# A minibinder against a LytTR family regulator from Paenibacillus

The surface this binder covers runs from the N-terminal strands of a Paenibacillus LytTR family transcriptional regulator, across a largely hydrophobic patch, to a helix bearing aromatic and acidic side chains. The binder, 63 residues long, meets it with an N-terminal loop and its first and third helices. All structures and outcomes here are computed predictions, unverified by measurement.

Target sequence: MEYVSLLADHKGKTDVIQVKIADILYLSYIKTYRKVAFYTSDATYYFVGSKEHWTEVMNNSGGNFMDVDRHNSVNVMKVRRTETKPYYAYFEKFRRINELRCSMSARGYTDLEKELSVATKQQQKLVPILQ

Starting binder: KKFPKKRLRRVVAFFERYFDLADKGKKPDLAKARKEAEELAEGDRDAFLQLYASVKVLYRRRR

Structure prediction before any mutation:
């Protein structure tokens, strides 16, 4: 599975959009919408269910999403920077005004940093000549 | 961009029904769910996989 079909708005009145799993930056459960938000660089999409459910579905399809907070799961392969106190994951290499970020617990940050170390080693093996 | 809009309500109902079964501690019928997913997906491979993978996840959670 390479694509998931998601709602273009939280009310579900309009288009269903197929979104590449690889383009999803993070998931966040939104209590007021009773939906999971799926964040990409271009737009935010929505679907019914829990953050835990969609994390598992995507990981069973070859994704590497990690629970980092009660409400948030992050695509490990898309994380480019992290911060501490408060703990955030960022998806762009250089700081930019209003760039997307995903909040994390302290434990989520620790787990993510371990996973980022593993992912960096895997990337170095797979693409040794790419700069 | 190829999930059929006219089936949106049926697709959402599919997920809500299987989520409700899981909340009640019941295992889904995988053969029935597969058939329903095939009908709703109408030959769209990623749509079928999304529908059926969700049911398989719910099936496994009752260990």
């Amino acid at each position: 599975m390479e694509y998931v079909s998601l709602l273009a708005d939280h009310k579900g009145k309009t288009d269903v959009i197929q979104v590449k799993i690889a383009d999803i930056l993070y998931l966040s459960y939104i209590k007021t919408y009773r939906k999971v938000a799926f964040y990409t660089s271009d737009a935010t999409y929505y679907f019914v269910g829990s953050k835990e459910h969609w994390t598992e579905v995507m990981n069973n399809s070859g994704g590497n999403f990690m629970d980092v907070d009660r409400h948030n799961s992050v695509n490990v392969m898309k994380v480019r920077r992290t911060e501490t106190k408060p703990y955030y994951a960022y998806f762009e290499k250089f700081r930019r005004i209003n760039e997307l970020r995903c909040s994390m617990s302290a434990r989520g940050y620790t787990d993510l940093e371990k996973e980022l170390s593993v992912a960096t080693k895997q990337q170095q093996k797979l693409v040794p000549i790419l700069q | 961009k190829k999930f059929p809009k006219k089936r949106l309500r049926r697709v959402v109902a599919f997920f809500e029904r299987y989520f409700d079964l899981a909340d009640k501690g019941k295992k889904p019928d995988l053969a029935k769910a597969r058939k329903e997913a095939e009908e709703l997906a109408e030959g769209d491979r990623d749509a079928f996989l999304q529908l059926y993978a969700s049911v398989k996840v719910l099936y496994r959670r009752r260990r």

Binder F3, K5 and L8 lie around target D15 and V16, while binder F15 and F19 cover target F47, V48, G49, H53 and W54. The binder's third helix stretches from the target's N-terminus to its H53 and E56. The starting binder is the current lead until a design outranks it.

## 1. V11F and L58H

The swaps under evaluation are V11F and L58H, and the result is a looser predicted binder than the current lead. Binder V11, in the first helix, only grazes target F47, while L58, in the third, rests against target H53. The variant has no reliable modelled position on the target, and this design cannot separate added bulk at one site from added polarity at the other.

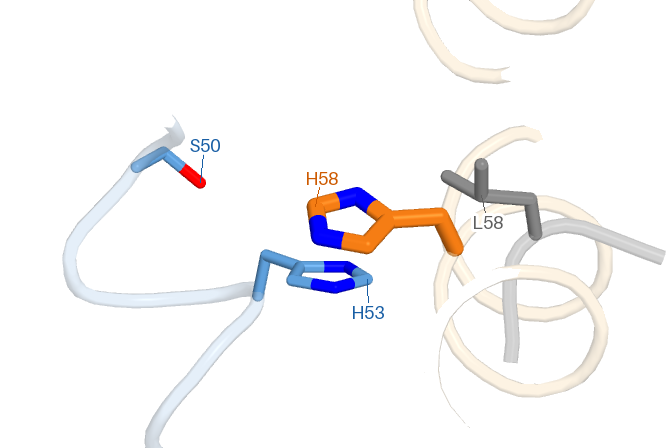
L58H is laid onto the earlier design's pose near target S50 and H53, with the old side chain gray, the new one orange and target residues blue. These views use one predicted model apiece and draw its polar contacts as dashes; a bond that most other predictions lack is treated as absent in the text.

## 2. K1M and F19I

The predicted affinity of the K1M and F19I variant, set against the current lead, comes out behind. Binder K1 brushes target I17 and Q18 from the tip of the loop, and F19, in the first helix, covers target V48, G49 and H53. Losing the ring seems the likelier cost, but the new arrangement is uncertain and neither swap is isolated here.

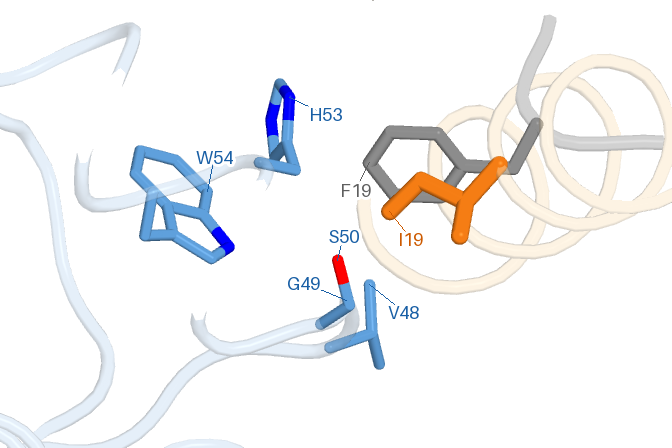
F19I is shown with target V48, G49, S50, H53 and W54.

## 3. F3M

Here F3M keeps predicted binding steady. In the binder's loop, phenylalanine lies against target S5 and V16, whereas methionine keeps only V16. Binder R61 also stops leaning on target H53. A flexible hydrophobic chain appears to be an adequate substitute for the ring, but the swap is not carried forward.

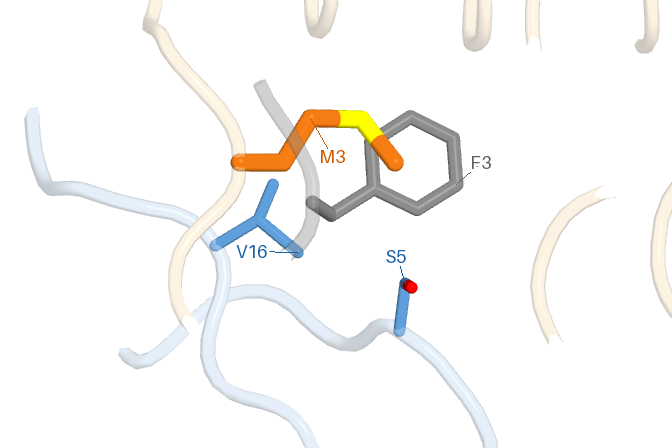
F3M is shown with target S5 and V16.

## 4. K1N and S54Y

Once K1N and S54Y are made, the modelled interaction with the target is undermined. Binder K1 is peripheral, but S54, in the third helix, forms a hydrogen bond with target H53. Tyrosine carries its hydroxyl much farther out and may crowd the site, although the variant cannot be placed with confidence and K1N could contribute.

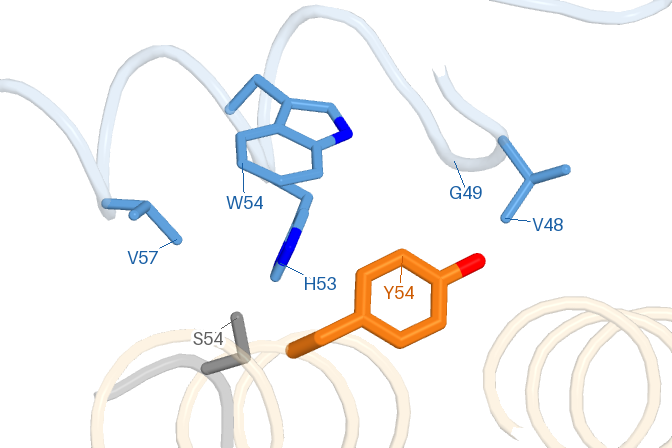
S54Y is shown with target V48, G49, H53, W54 and V57.

## 5. L58H

The predicted binding verdict for L58H alone: worsened. Binder L58 offers a nonpolar surface to the ring of target H53, and with histidine there no dependable pose emerges. A polar, differently shaped side chain presumably supports that ring less well. The swap is thus unfavorable even without V11F.

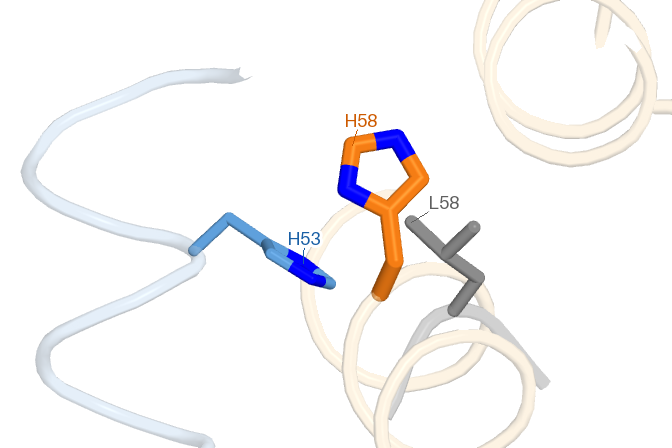
L58H is laid onto the earlier design's pose beside target H53.

## 6. K5S and D46E

The variant carrying K5S and D46E is expected to bind the target worse. Binder K5, in the first helix, lies against target D15. Binder D46, in the third, hydrogen-bonds to the backbone of target E2 and touches Y3. Serine removes a positive charge near an acid, and glutamate may overreach the backbone, but without a trustworthy pose either explanation is conjecture.

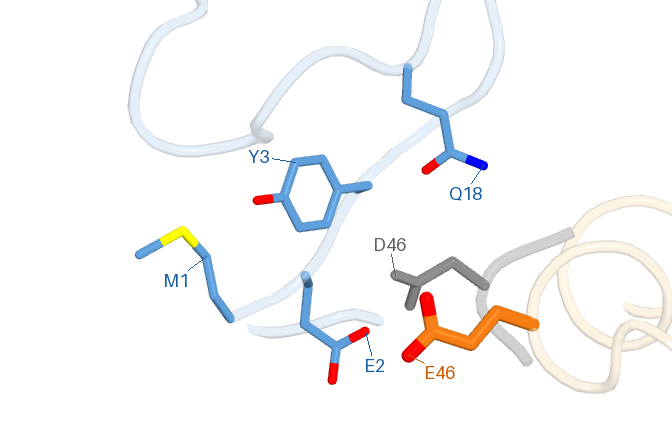
D46E is shown with target M1, E2, Y3 and Q18.

## 7. F19I

Now F19I is evaluated alone, and the result is a looser predicted binder than the current lead. Binder F19 spans target V48, G49 and H53, while the isoleucine variant has no well-defined placement. The shorter, branched side chain probably covers less of the patch, a loss that this particular binder seems unable to absorb.

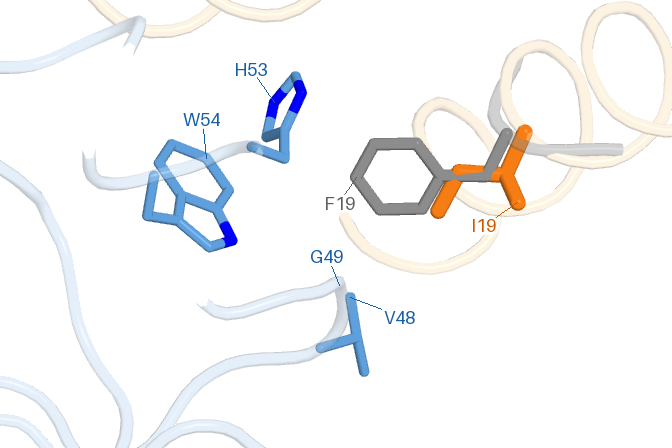
F19I is laid onto the earlier design's pose near target V48, G49, H53 and W54.

## 8. F15W and R45K

With F15W and R45K, computed affinity comes out behind that of the current lead. Binder F15, in the first helix, sits against target F47 and W54, whereas R45, in the third, has no lasting contact. The larger indole may fit this aromatic site poorly, though the variant's pose is unresolved and R45K cannot be excluded.

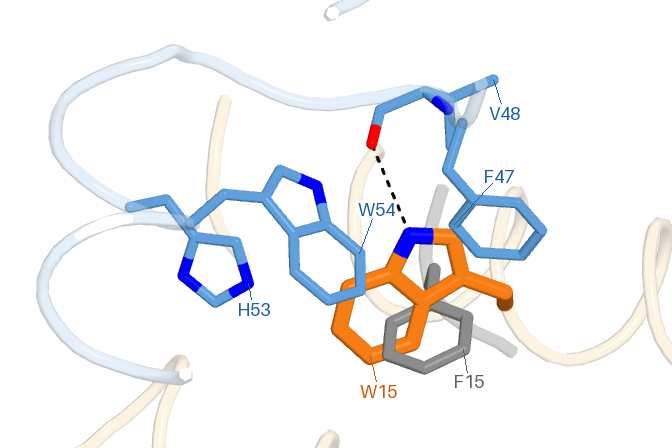
F15W is shown with target F47, V48, H53 and W54.

## 9. F15V and D46L

Here F15V and D46L lower predicted binding. Valine lacks the reach of the ring that meets target F47 and W54, and a leucine side chain cannot hydrogen-bond to the backbone of target E2. Either loss could matter, and no convincing complex is available to distinguish them. The starting binder remains the current lead.

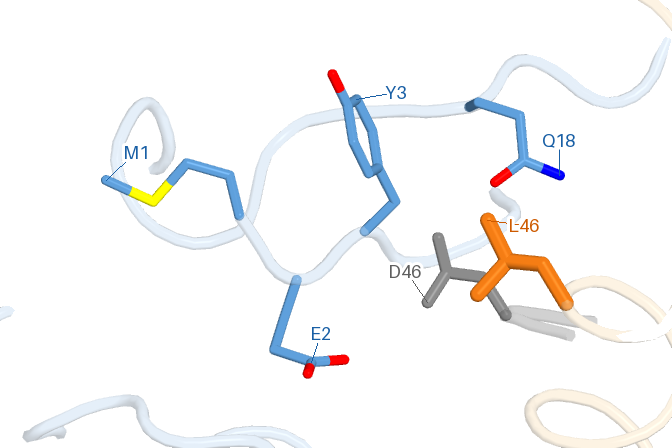
D46L is shown with target M1, E2, Y3 and Q18.

## 10. L8G

Once L8G is made, the predicted interaction is greatly strengthened. Binder L8, in the first helix, presses on target L7 and V16, while glycine scarcely reaches V16. Elsewhere, binder K5 gains a backbone hydrogen bond with target D15, binder E16 meets target V48, and binder D46 hydrogen-bonds to the backbone of target Y3. Binder F3, V57 and R61 lose their packing against target S5, V57 and H53, respectively.

Glycine usually costs helix stability and hydrophobic contact, so a plausible inference is that leucine's bulk keeps the neighboring residues from seating well. A side chain that touches the target is not necessarily helping. This design becomes the current lead.

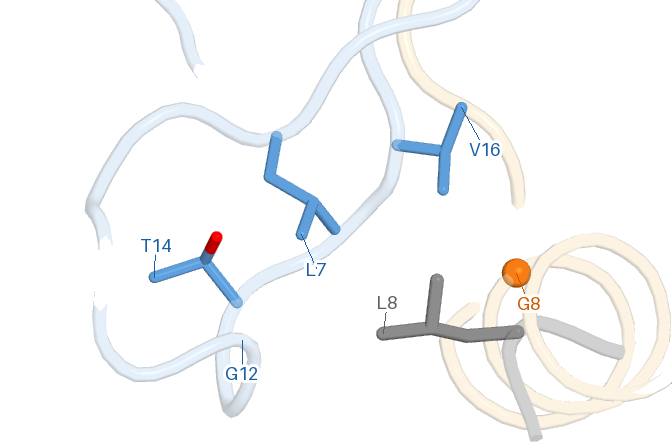
L8G is shown with target L7, G12, T14 and V16.

## 11. F3M

The predicted binding verdict for F3M, now alongside G8: improved. Methionine retains the current lead's backbone-to-backbone hydrogen bond and side-chain contact with target V16, but gives up Q18. Binder K5 loses its hold on target D15, and binder R61 its hydrogen bond to the backbone of target E52.

These losses do not explain the gain. Since the same swap is neutral in design 3, its value appears to depend on its surroundings. M3 joins G8 in the current lead.

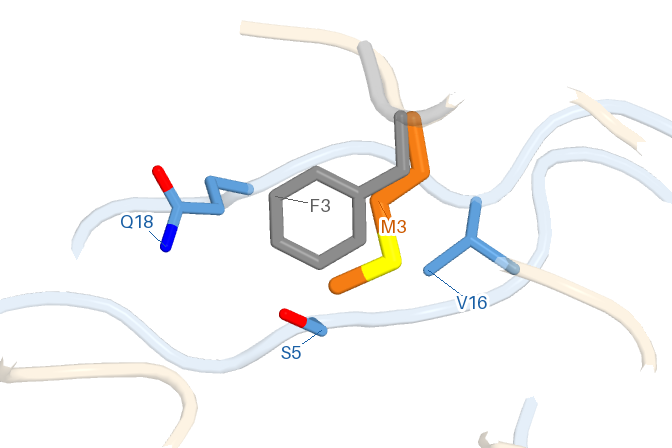
F3M is shown with target S5, V16 and Q18.

## 12. F15L

The F15L variant is expected to bind the target far worse. Leucine still touches target F47 and W54, and binder V57 even regains contact with target V57, so the list of partners does not account for the drop. Phenylalanine probably offers a ring-to-ring fit that an aliphatic side chain cannot reproduce. F15 stays.

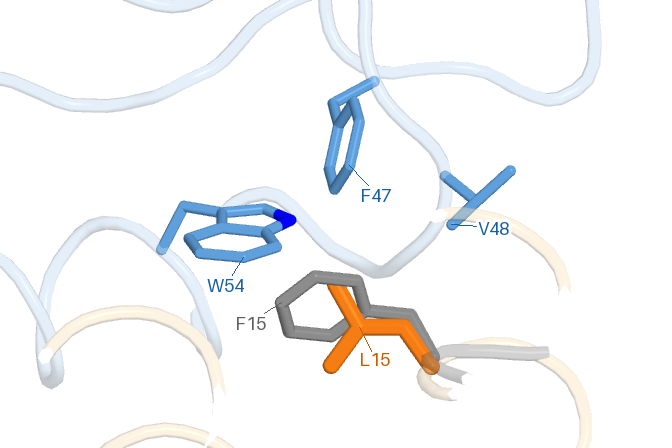
F15L is shown with target F47, V48 and W54.

## 13. E16H

The swap under evaluation is E16H, and the result is predicted to bind about as tightly as the current lead. Glutamate and histidine both reach from the first helix to target V48. That partner is nonpolar, so the negative charge probably adds little. The current lead keeps E16.

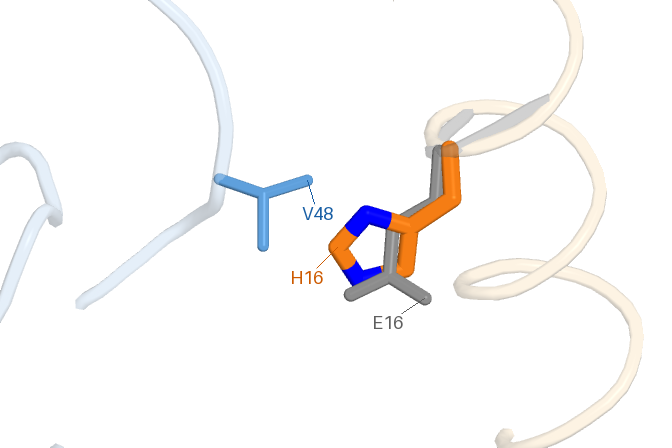
E16H is shown with target V48.

## 14. L51M and R62M

The modelled affinity of the L51M and R62M variant, set against the current lead, comes out ahead. Neither third-helix position makes steady contact with the target, before or after. Elsewhere, binder K2 meets target I17, binder V57 meets target V57, and binder R61 recovers its hydrogen bond to the backbone of target E52. Binder D46 loses contact with target M1 and its bond to the backbone of target Y3.

The effect is presumably indirect, perhaps a small shift in how the helix sits, and neither swap can be credited alone. Both pass into the current lead.

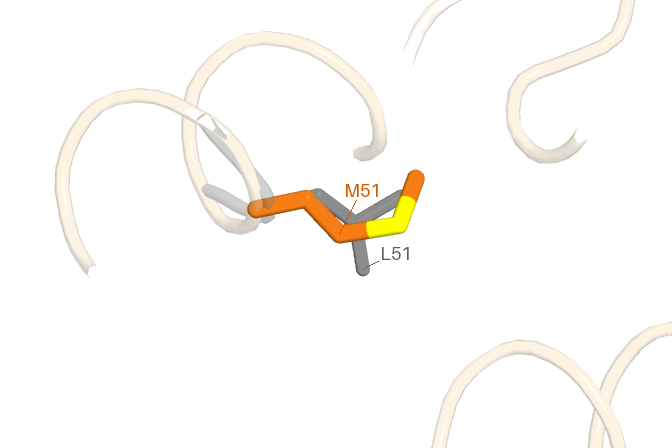
L51M is shown, with no target residue close enough to be drawn.

## 15. A47L

Here A47L leaves predicted binding about level. Alanine, in the third helix, just reaches target Q18, and leucine skims both S5 and Q18. Binder K5 and R9 gain contact with target T14, and binder D46 with target M1. These additions bring no evident benefit, and the swap is not kept.

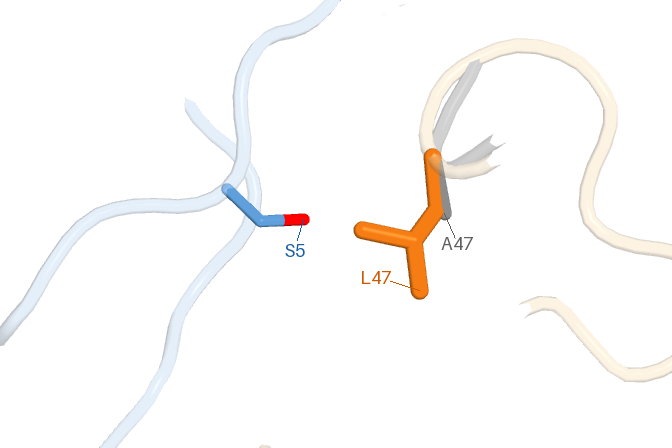
A47L is shown with target S5.

## 16. K2M

Once K2M is made, the modelled interaction is preserved much as in the current lead. Binder K2, in the loop, lies along target D15 and I17 and forms a salt bridge with D15, while methionine merely touches D15. Water competes strongly for charges at an interface edge, which may be why the bridge seems dispensable. K2 stays.

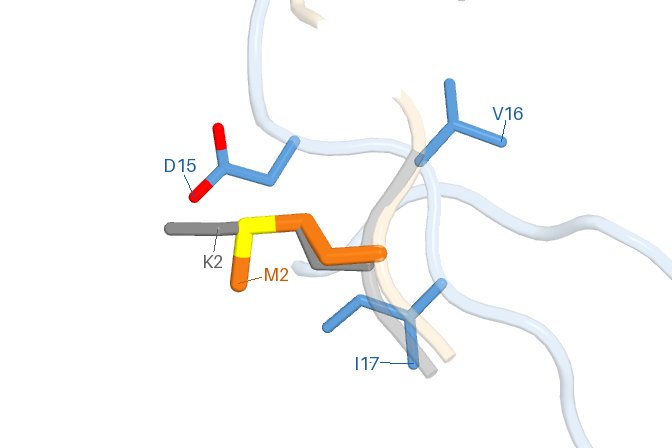
K2M is shown with target D15, V16 and I17.

## 17. F15L and F19H

The predicted binding verdict for F15L with F19H: worsened. Binder L15 keeps target F47 but loses W54. Binder H19 keeps target V48 and H53 and adds a hydrogen bond to H53, but loses G49 and W54. New contacts from binder M3 to target Q18 and binder V12 to target L7 apparently do not compensate. Design 12 makes F15L a likely contributor, but the current lead has since changed, so the share of F19H is unknown.

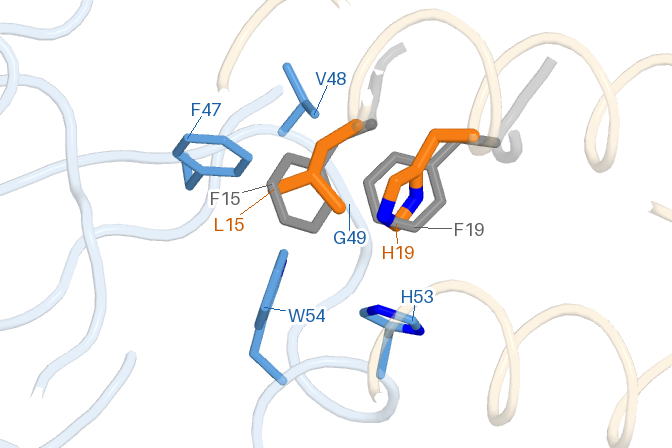
F19H and F15L are shown with target F47, V48, G49, H53 and W54.

## 18. F19I

Made on the current lead, the F19I variant is expected to bind the target about the same. Binder F19 covers target V48, G49, H53 and W54, whereas isoleucine reaches only V48. The contrast with design 7 suggests that the rest of the interface can now bear the lost coverage. The swap is not carried forward.

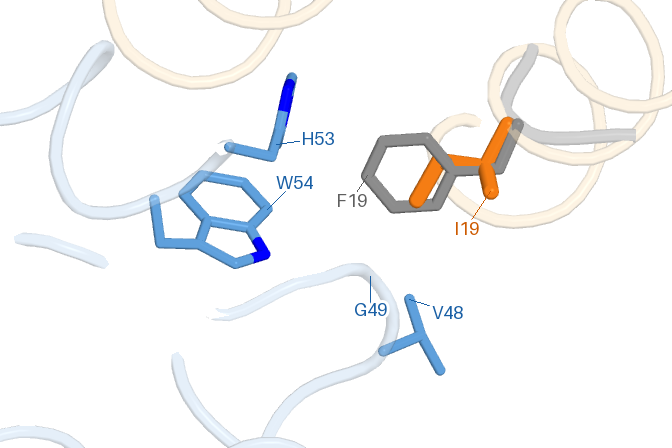
F19I is shown with target V48, G49, H53 and W54.

## What the target wants from a binder

The best design overall is design 14, which carries F3M, L8G, L51M and R62M. It is predicted to bind far better than the start, with a confidently modelled interface.

Final binder: KKMPKKRGRRVVAFFERYFDLADKGKKPDLAKARKEAEELAEGDRDAFLQMYASVKVLYRRMR

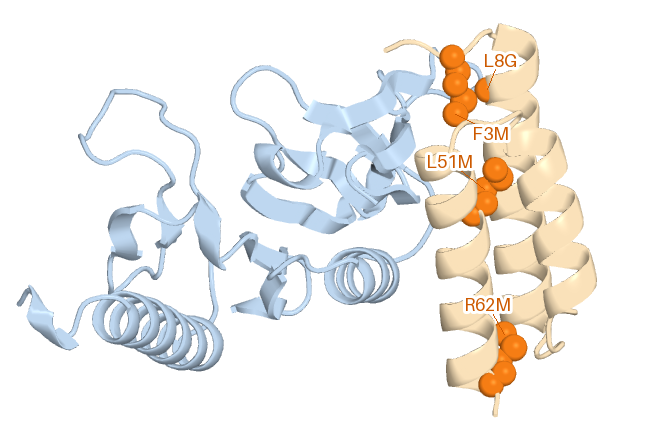
The whole final complex is shown with the target pale blue, the binder pale orange and the side chains that differ from the start as orange spheres.

The predictions favor phenylalanine at binder position 15, against target F47 and W54. Leucine alone is very costly there, and designs containing valine or tryptophan also fall behind, though each carries another swap. Phenylalanine at binder position 19 extends the hydrophobic cover, with isoleucine tolerated in the final background but not the starting one.

Near the target's strands, the predictions strongly favor glycine over leucine at binder position 8 and, with that glycine present, prefer methionine at position 3. The binder's loop pairs backbone to backbone with target V16 and Q18. The charges at binder positions 2 and 16 appear optional, and extra bulk at 47 brings no gain.

Along the third helix, the favored design keeps polar D46 and Q50 for the backbone of target E2 and S5, small S54 and nonpolar L58 for target H53, and positive R60 and R61 for target E56. The roles of Q50, R60 and R61 rest on modelled contacts alone. Methionines at binder positions 51 and 62 are favored as a pair, despite making no steady contact. The predictions argue against histidine at 58 and, less certainly because those swaps come paired with others, against tyrosine at 54 or glutamate or leucine at 46.